# An antibody Fv against an archaeal HMA domain-containing protein

Target sequence: MGMFSKKTTLEFGVSGMTCGNCEAKVTRALLEIRGVKKVVASSSESRIPVMAKGVSENKITEVIRSSGFVVNP

Starting Fv: VH: QVQLVQSGAEVKKPGASVKVSCKASGYTFKYYEINWMRQAPGQGLEWMGWISPVFDDATYADKFQGRVTFTLDTSISTAYMELSRLRSDDTAVYYCARSLPVRGRSLLAGDIWGQGTLVTVSS VL: DVVMTQSPLSLPVTLGQPASISCRSSQSLLSSSGYTLLHWYLQKPGQSPQLLIYLASNRLSGVPDRFSGSGSGTDFTLKISRVEAEDVGVYYCMQDYYSPATFGQGTKLEIK

Here is the predicted structure of the unmutated complex.
Amino acid sequence: MGMFSKKTTLEFGVSGMTCGNCEAKVTRALLEIRGVKKVVASSSESRIPVMAKGVSENKITEVIRSSGFVVNP
Amino acid sequence: QVQLVQSGAEVKKPGASVKVSCKASGYTFKYYEINWMRQAPGQGLEWMGWISPVFDDATYADKFQGRVTFTLDTSISTAYMELSRLRSDDTAVYYCARSLPVRGRSLLAGDIWGQGTLVTVSS
Amino acid sequence: DVVMTQSPLSLPVTLGQPASISCRSSQSLLSSSGYTLLHWYLQKPGQSPQLLIYLASNRLSGVPDRFSGSGSGTDFTLKISRVEAEDVGVYYCMQDYYSPATFGQGTKLEIK
């Protein structure tokens, strides 16, 4: 019997995501992270809601930045 | 003002279902999860689960899995909780509460709660 | 399920005196991101619960500074530096790191 952390929603403000291709790129990258369940990237709202279980927020922000975008504080 | 307004008290017989509504106002509905809790008379609080409007996805506490359904009508900023196959020990005040975002993390630590809906199940 | 154990369950206090409520979790509530997923609520008589403290030690906006939370890991404390009449009610700790989220049994604070 292992620990059962809950699914949680993490919301990231993001600059530089300007189109649907950008949304698809970051969505694909985030879904490769173990523990990321769902991603709804929105260029129009400059936000990326992420549903995740057992993943650090730092890992998510690292991937967003590696995708070429700025994570807002 | 930010508020959650719940539907009125209900009296049900064992075996019936109840559907409680929770109408949000004063904030952007899709940015917050809605949690459902209940409190039996004279007892503590019990978490039932949550629903995310952004993901249109619900999580249910195992105790209620198979008996409870959370739904949304985003066009009227309203969440619903339906509990089926009611028993007398389902008598409680049922609460909705929105999540609290902190640095982009959504906490179940709800800062705004509905007024509660008393559901009485009597034989 | 994670068990949240509060002590005491009944807390009679003289107006103007300090009060302290303990909460113990059966599992550590420290997340990998460094947050401690422990929260405190007050339920005044006849009212819905209201959030006081989130993430162990942060006061919600509008909560008086006589309320403070501390602790990490499994042991947590809510303190009221000077109890006022409006502080009467039942206090709950709550964890939301593990599914299902769970509450303590409650501590009933009364003015004696």
């Amino acid at each position: 019997m292992g620990m059962f952390s809950k699914k949680t929603t993490l919301e990231f403000g993001v600059s530089g995501m300007t189109c649907g291709n950008c949304e698809a790129k970051v969505t694909r990258a985030l879904l490769e992270i173990r523990g990321v369940k769902k991603v709804v990237a929105s260029s129009s709202e400059s936000r990326i809601p992420v549903m995740a279980k057992g993943v650090s927020e730092n890992k998510i922000t690292e991937v967003i930045r590696s995708s070429g975008f700025v994570v807002n504080p | 003002q930010v508020q959650l307004v719940q539907s009125g008290a209900e009296v049900k017989k064992p075996g019936a279902s109840v559907k409680v509504s929770c109408k949000a106002s004063g904030y952007t509905f899709k940015y917050y999860e809605i949690n459902w809790m209940r409190q039996a008379p004279g007892q503590g609080l019990e978490w039932m689960g949550w629903i995310s409007p952004v993901f249109d996805d619900a999580t249910y506490a195992d105790k209620f899995q198979g008996r409870v359904t959370f739904t949304l009508d985003t066009s009227i900023s309203t969440a619903y909780m339906e509990l089926s196959r009611l028993r007398s020990d389902d008598t409680a005040v049922y609460y909705c509460a929105r999540s609290l975002p902190v640095r982009g993390r959504s906490l179940l630590a709800g800062d705004i709660w509905g007024q509660g809906t008393l559901v009485t199940v009597s034989s | 399920d994670v068990v949240m154990t509060q002590s005491p369950l009944s807390l009679p206090v003289t107006l103007g005196q300090p009060a302290s409520i303990s909460c113990r979790s059966s599992q550590s509530l420290l997340s990998s991101s460094g947050y401690t997923l422990l929260h405190w609520y007050l339920q005044k008589p006849g009212q819905s619960p209201q959030l006081l403290i989130y993430l162990a030690s942060n006061r919600l906006s509008g909560v008086p500074d006589r309320f403070s939370g501390s602790g990490s890991g499994t042991d947590f404390t809510l303190k009221i530096s000077r109890v006022e009449a409006e502080d009467v009610g039942v206090y709950y700790c709550m964890q939301d790191y593990y599914s299902p989220a769970t509450f303590g049994q409650g501590t009933k604070l009364e003015i004696k």

The site on this archaeal HMA domain-containing protein spanned several strands and their neighboring loops. In the starting model, the heavy-chain CDR-H2 covered the target's sheet around Val40, Pro49 and Met51, while CDR-H1 reached Glu45 and Arg47. CDR-H3 paired its backbone with target Thr9 and Glu11, and the light-chain CDR-L3 followed the target's loop from Met3 to Lys6.

All structures and binding outcomes here were computed predictions, not measurements. Numbering is sequential along each chain and follows no antibody scheme. Each variant was made from the current lead, initially the starting Fv, and compared with it.

## The sheet face and its edges

The variant with heavy-chain F55W and light-chain Y98E showed a predicted loss in affinity. Heavy-chain Phe55 had nestled among target residues including Thr9, Val40, Pro49 and Met51, and light-chain Tyr98 had rested on target Met3 and Phe4. The variant could not be placed reliably. A larger ring may have crowded the sheet, or glutamate may have suited the nonpolar loop residues poorly.

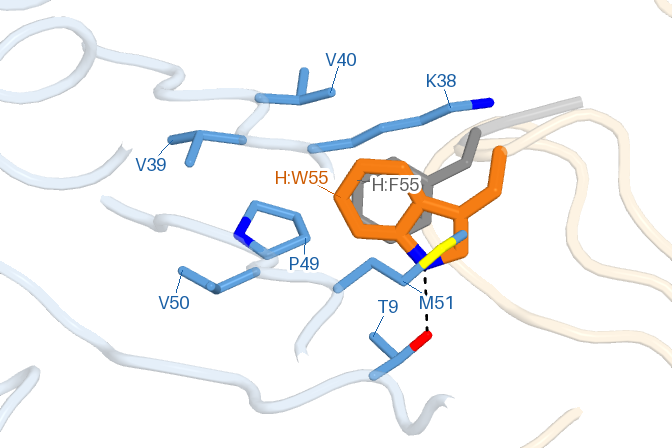
Heavy-chain F55W, with the old side chain gray, the new one orange and target residues blue, including Thr9, Val40, Pro49 and Met51. Only one of the repeated predictions is pictured each time, with dashes for its possible hydrogen bonds; the text goes by what most predictions agree on, which may be fewer bonds.

Heavy-chain Y31S and D57P were made together, and the predicted outcome for binding was a decline. Heavy-chain Tyr31 had lain against target Glu45 and Arg47, while heavy-chain Asp57 had formed salt bridges with target Lys7 and Lys38. No dependable pose emerged. Proline cannot keep those bridges and restricts the backbone, a plausible cost that could not be separated from losing the tyrosine ring.

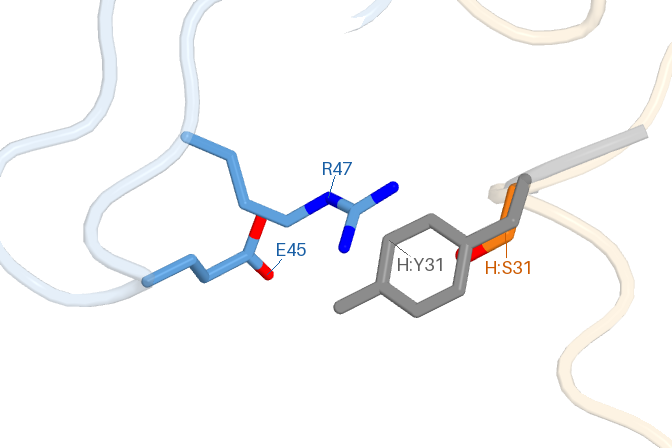
Heavy-chain Y31S, laid onto the earlier design's pose, with target Glu45 and Arg47.

For heavy-chain V54I with light-chain S33D, the computed binding verdict was strongly favorable. Heavy-chain Ile54 touched target Val40 and Pro49, as valine had. Light-chain Ser33 had only grazed target Ser56 and Glu57, whereas aspartate packed against both and hydrogen-bonded to the Glu57 backbone. That grip may have outweighed the proximity of two negative charges and the loss of contact between light-chain Asp96 and target Lys6, although isoleucine may also have contributed. Both mutations were carried forward in the current lead.

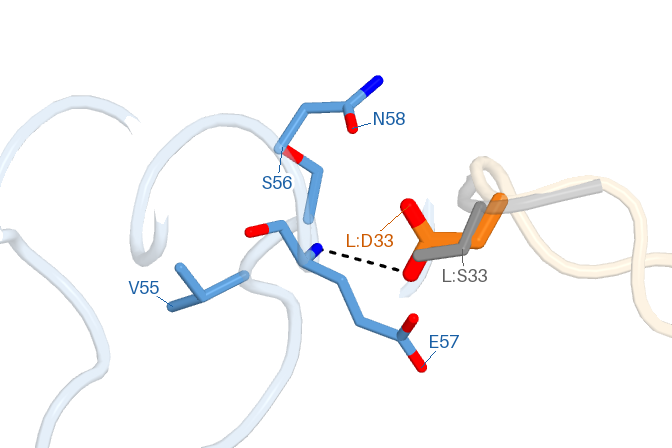
Light-chain S33D with target Val55, Ser56, Glu57 and Asn58.

In the modelled complex, the heavy-chain Y31N variant bound about as favorably as the current lead. Tyrosine had been hydrogen-bonding to target Glu45 and leaning on Arg47, but asparagine found no lasting contact. The salt bridge from heavy-chain Lys30 to target Glu45 also disappeared, while heavy-chain Trp50 gained contact with target Met51. The Glu45 edge appeared to contribute little, and the mutation was not kept.

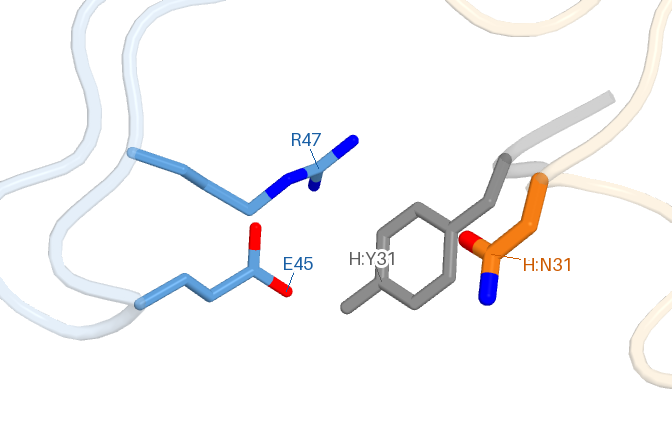
Heavy-chain Y31N with target Glu45 and Arg47.

## The strand beside CDR-H3

The variant carrying heavy-chain E33Y and G104M gave a computed loss in affinity. Tyrosine replaced a hydrogen bond to target Thr9 with packing. Methionine preserved glycine's backbone bond to target Glu11 and added contacts with Phe12 and Glu57. Nearby, heavy-chain Ser106 lost its bond to target Thr8 and its packing against Thr9. A poorer fit along the strand may have outweighed the additions, but neither mutation was tested alone.

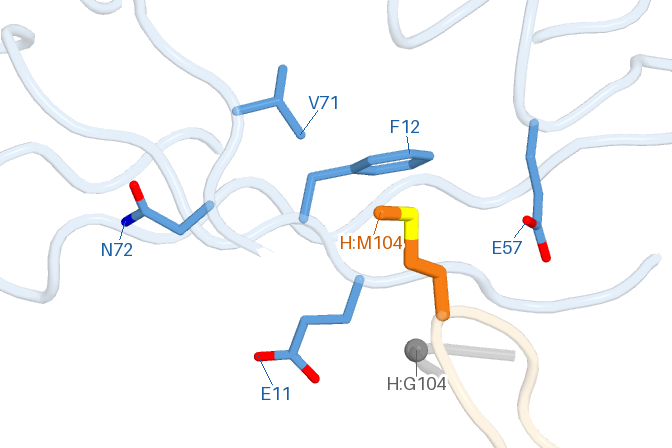
Heavy-chain G104M with target Glu11, Phe12, Glu57, Val71 and Asn72.

Heavy-chain P101R was introduced alone, and predicted binding improved. Proline had made no consistent contact, whereas arginine lay against target Glu11 and formed a salt bridge with it. The long, positive side chain probably helped by engaging the charge of a residue whose backbone CDR-H3 already held. Light-chain Asp96 also regained a backbone hydrogen bond with target Lys6, although heavy-chain Ser106 lost one with target Thr8. This variant became the current lead.

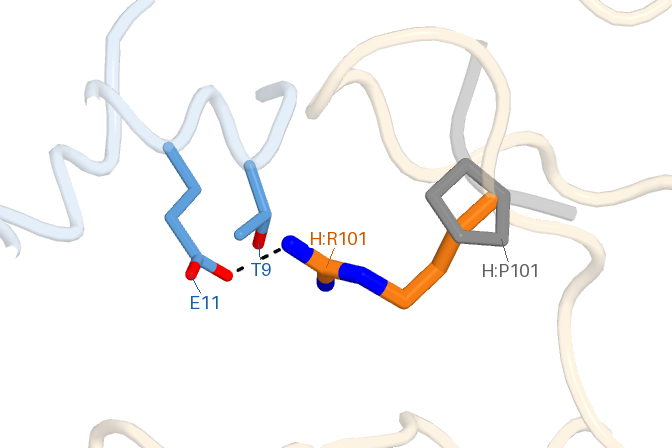
Heavy-chain P101R with target Thr9 and Glu11.

## The Glu57 patch and the sheet

For light-chain D33N, the predicted binding verdict was unfavorable. Asparagine still touched target Glu57 but lost the hydrogen bond to its backbone and the contact with Ser56. The backbone bond between light-chain Asp96 and target Lys6 went too. Removing a negative charge beside a glutamate might seem helpful, but the carboxylate was probably the better hydrogen-bond acceptor here.

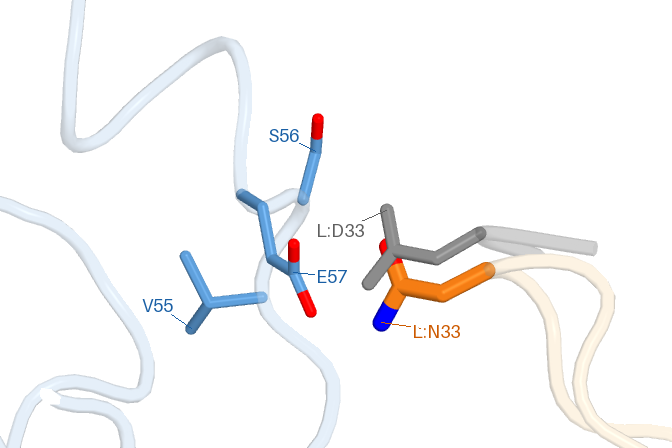
Light-chain D33N with target Val55, Ser56 and Glu57.

In simulations of the complex, the light-chain D33L variant was predicted to bind less favorably than the current lead. Leucine retained only the contact with target Ser56. Its side chain cannot hydrogen-bond, and nonpolar packing apparently did not replace aspartate's hold on the target's Glu57 backbone.

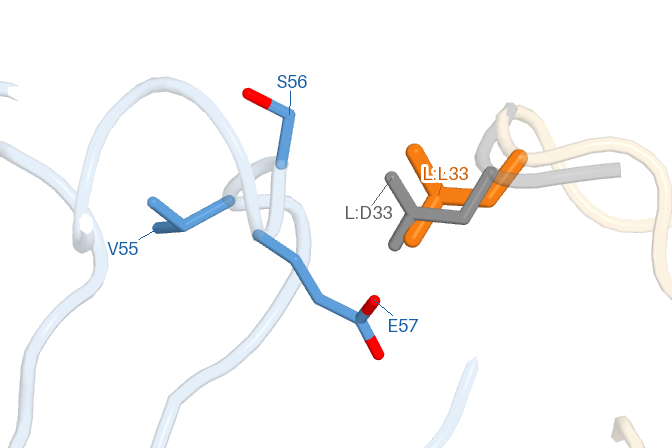
Light-chain D33L with target Val55, Ser56 and Glu57.

The variant combining heavy-chain F55E and light-chain D96Y showed a large predicted loss in affinity. It gave up both the phenyl ring on the target's sheet and the light-chain aspartate's salt bridge to target Lys6. No trustworthy pose was obtained. Placing a carboxylate on a largely nonpolar patch could have been costly, as could removing the lysine's charged partner.

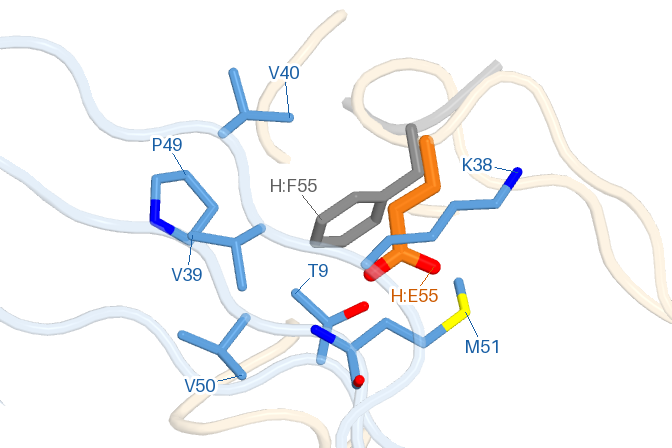
Heavy-chain F55E, laid onto the earlier design's pose, with target residues including Thr9, Val40, Pro49 and Met51.

The mutation heavy-chain Y31K left predicted binding essentially unchanged. Lysine formed a salt bridge with target Glu45 in place of tyrosine's hydrogen bond to it and contact with Arg47. Like the asparagine result, this suggested a tolerant position, perhaps because water competed for these polar groups. The current lead kept tyrosine.

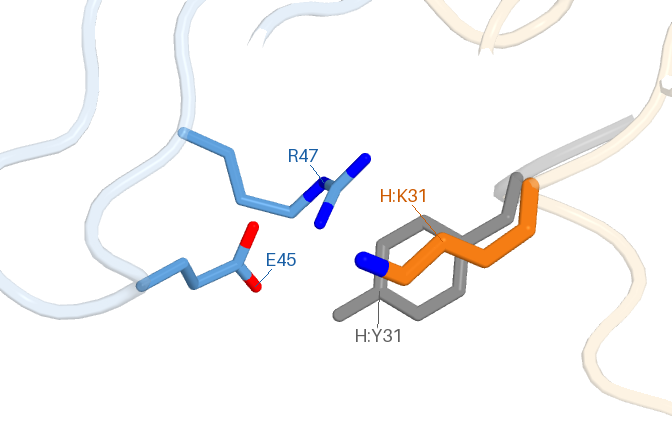
Heavy-chain Y31K with target Glu45 and Arg47.

## The N-terminal loop and adjoining surfaces

For light-chain D33H with light-chain S99D, the modelled binding verdict was strongly unfavorable. Histidine kept the contacts with target Ser56 and Glu57, including the backbone hydrogen bond, and the new aspartate touched target Lys6 as serine had. The contacts did not explain the drop, and keeping that hydrogen bond was evidently no guarantee.

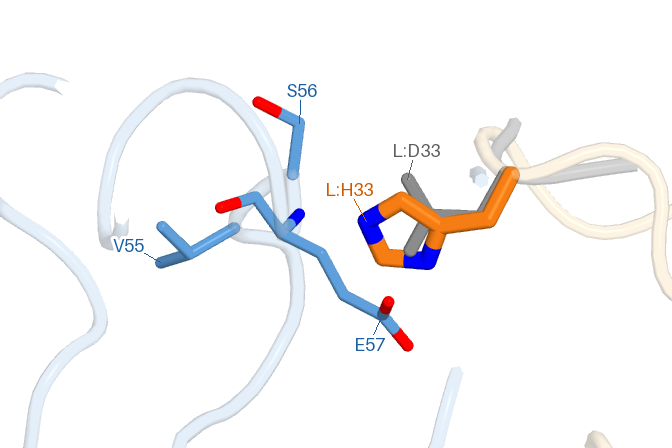
Light-chain D33H with target Val55, Ser56 and Glu57.

When modelled with the target, the variant with heavy-chain S106D and light-chain S99G was predicted to bind far less favorably than the current lead. Heavy-chain Asp106 preserved serine's contacts with target Thr9 and added a backbone hydrogen bond with Thr8. Light-chain Gly99 only brushed the target loop where serine had packed against Lys6, and light-chain Asp96 lost its salt bridge to that lysine. A looser hold on the loop or an added charge against the strand may have been responsible.

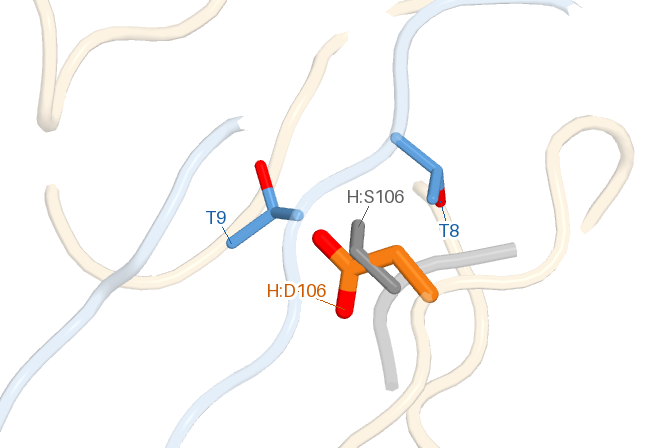
Heavy-chain S106D with target Thr8 and Thr9.

The light-chain Y97V variant showed no appreciable change in predicted affinity. Valine gave up tyrosine's contact with target Ser5 but preserved the backbone-to-backbone bond with Lys6, although neighboring light-chain Asp96 lost its own backbone bond to that residue. The position seemed to act mainly through its main chain. The mutation was not carried forward.

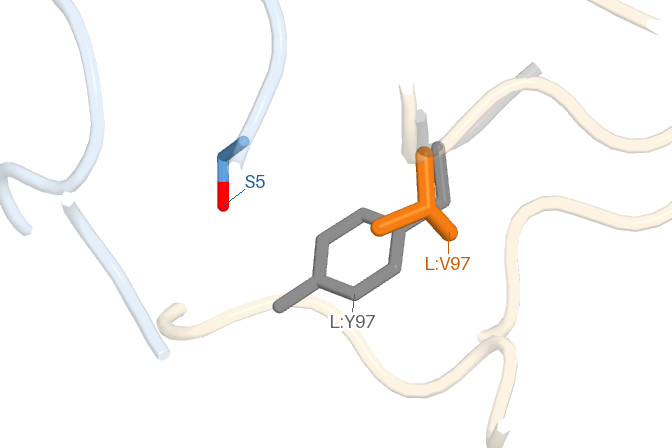
Light-chain Y97V with target Ser5.

Heavy-chain F55I and S106T were made together, and the predicted outcome was a steep decline in binding. Phenylalanine had covered the target's sheet, and serine had paired with its Thr9 backbone. The variant's placement was too uncertain to assign new contacts. Isoleucine may have lacked the flat shape that the patch suited, or threonine's extra methyl group may have crowded the strand.

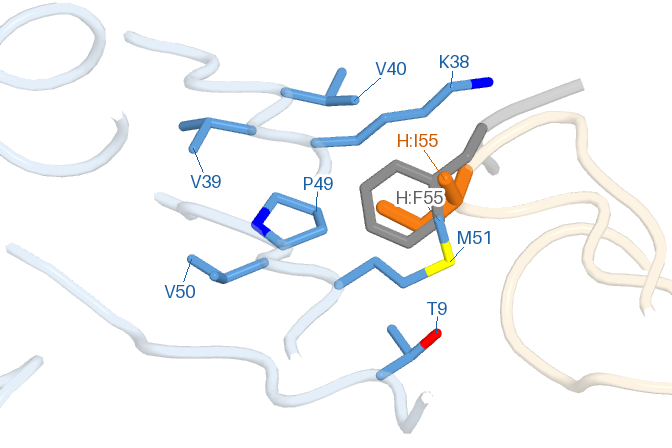
Heavy-chain F55I, laid onto the earlier design's pose, with target residues including Thr9, Val40, Pro49 and Met51.

For light-chain D33S with light-chain Y98H, the computed binding verdict was markedly unfavorable. Serine let go of target Ser56 and Glu57. Histidine lost tyrosine's packing against target Met3 and Phe4 and scarcely reached Ser5, while light-chain Tyr97 lost its backbone bond with target Lys6. Weakening two light-chain footholds at once probably accounted for the size of the loss.

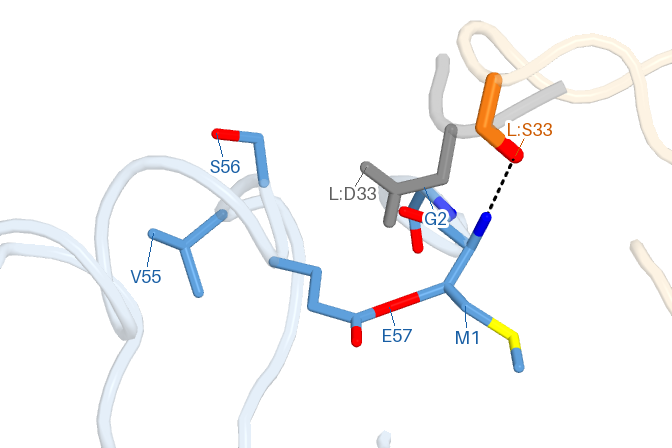
Light-chain D33S with target Met1, Gly2, Val55, Ser56 and Glu57.

## The whole interface

The best design carried heavy-chain V54I and P101R with light-chain S33D. It was predicted to bind far better than the start, with moderate confidence in its modelled interface.

Final Fv: VH: QVQLVQSGAEVKKPGASVKVSCKASGYTFKYYEINWMRQAPGQGLEWMGWISPIFDDATYADKFQGRVTFTLDTSISTAYMELSRLRSDDTAVYYCARSLRVRGRSLLAGDIWGQGTLVTVSS VL: DVVMTQSPLSLPVTLGQPASISCRSSQSLLSSDGYTLLHWYLQKPGQSPQLLIYLASNRLSGVPDRFSGSGSGTDFTLKISRVEAEDVGVYYCMQDYYSPATFGQGTKLEIK

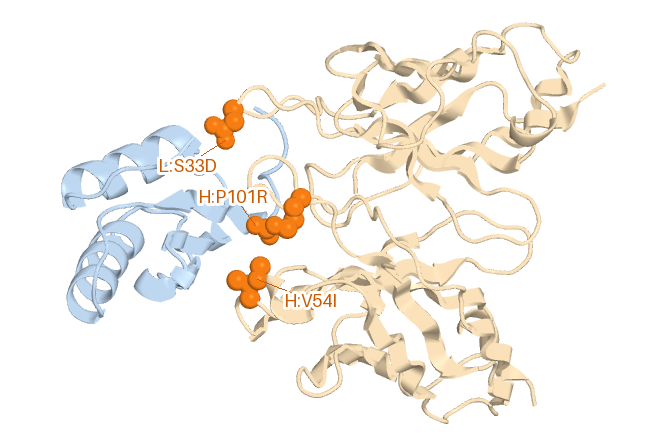
The final complex, with the target pale blue, the binder pale orange and side chains that differ from the start as orange spheres.

On the target's sheet, the predictions favored phenylalanine at heavy-chain 55, flanked by nonpolar heavy-chain Ile54 and by heavy-chain Asp57 bridging target Lys7 and Lys38. Along the strand, they favored backbone pairing through small heavy-chain Gly104 and Ser106, with arginines at heavy-chain 101 and 105 meeting target Glu11 and Glu57. The preferred light chain placed Asp33 at the target's Glu57 backbone, Asp96 and Ser99 at target Lys6, and Tyr98 on target Met3 and Phe4. Single mutations directly supported heavy-chain Arg101 and light-chain Asp33, while the other preferences rested on paired mutations or modelled contacts alone.

Heavy-chain 31 and light-chain 97 tolerated the replacements tried, without predicted benefit. The predictions argued against asparagine or leucine at light-chain 33 and, less directly, against reshaping heavy-chain Phe55, enlarging the strand-pairing residues, replacing light-chain Tyr98 or Ser99, or removing the acidic partners of the target's lysines.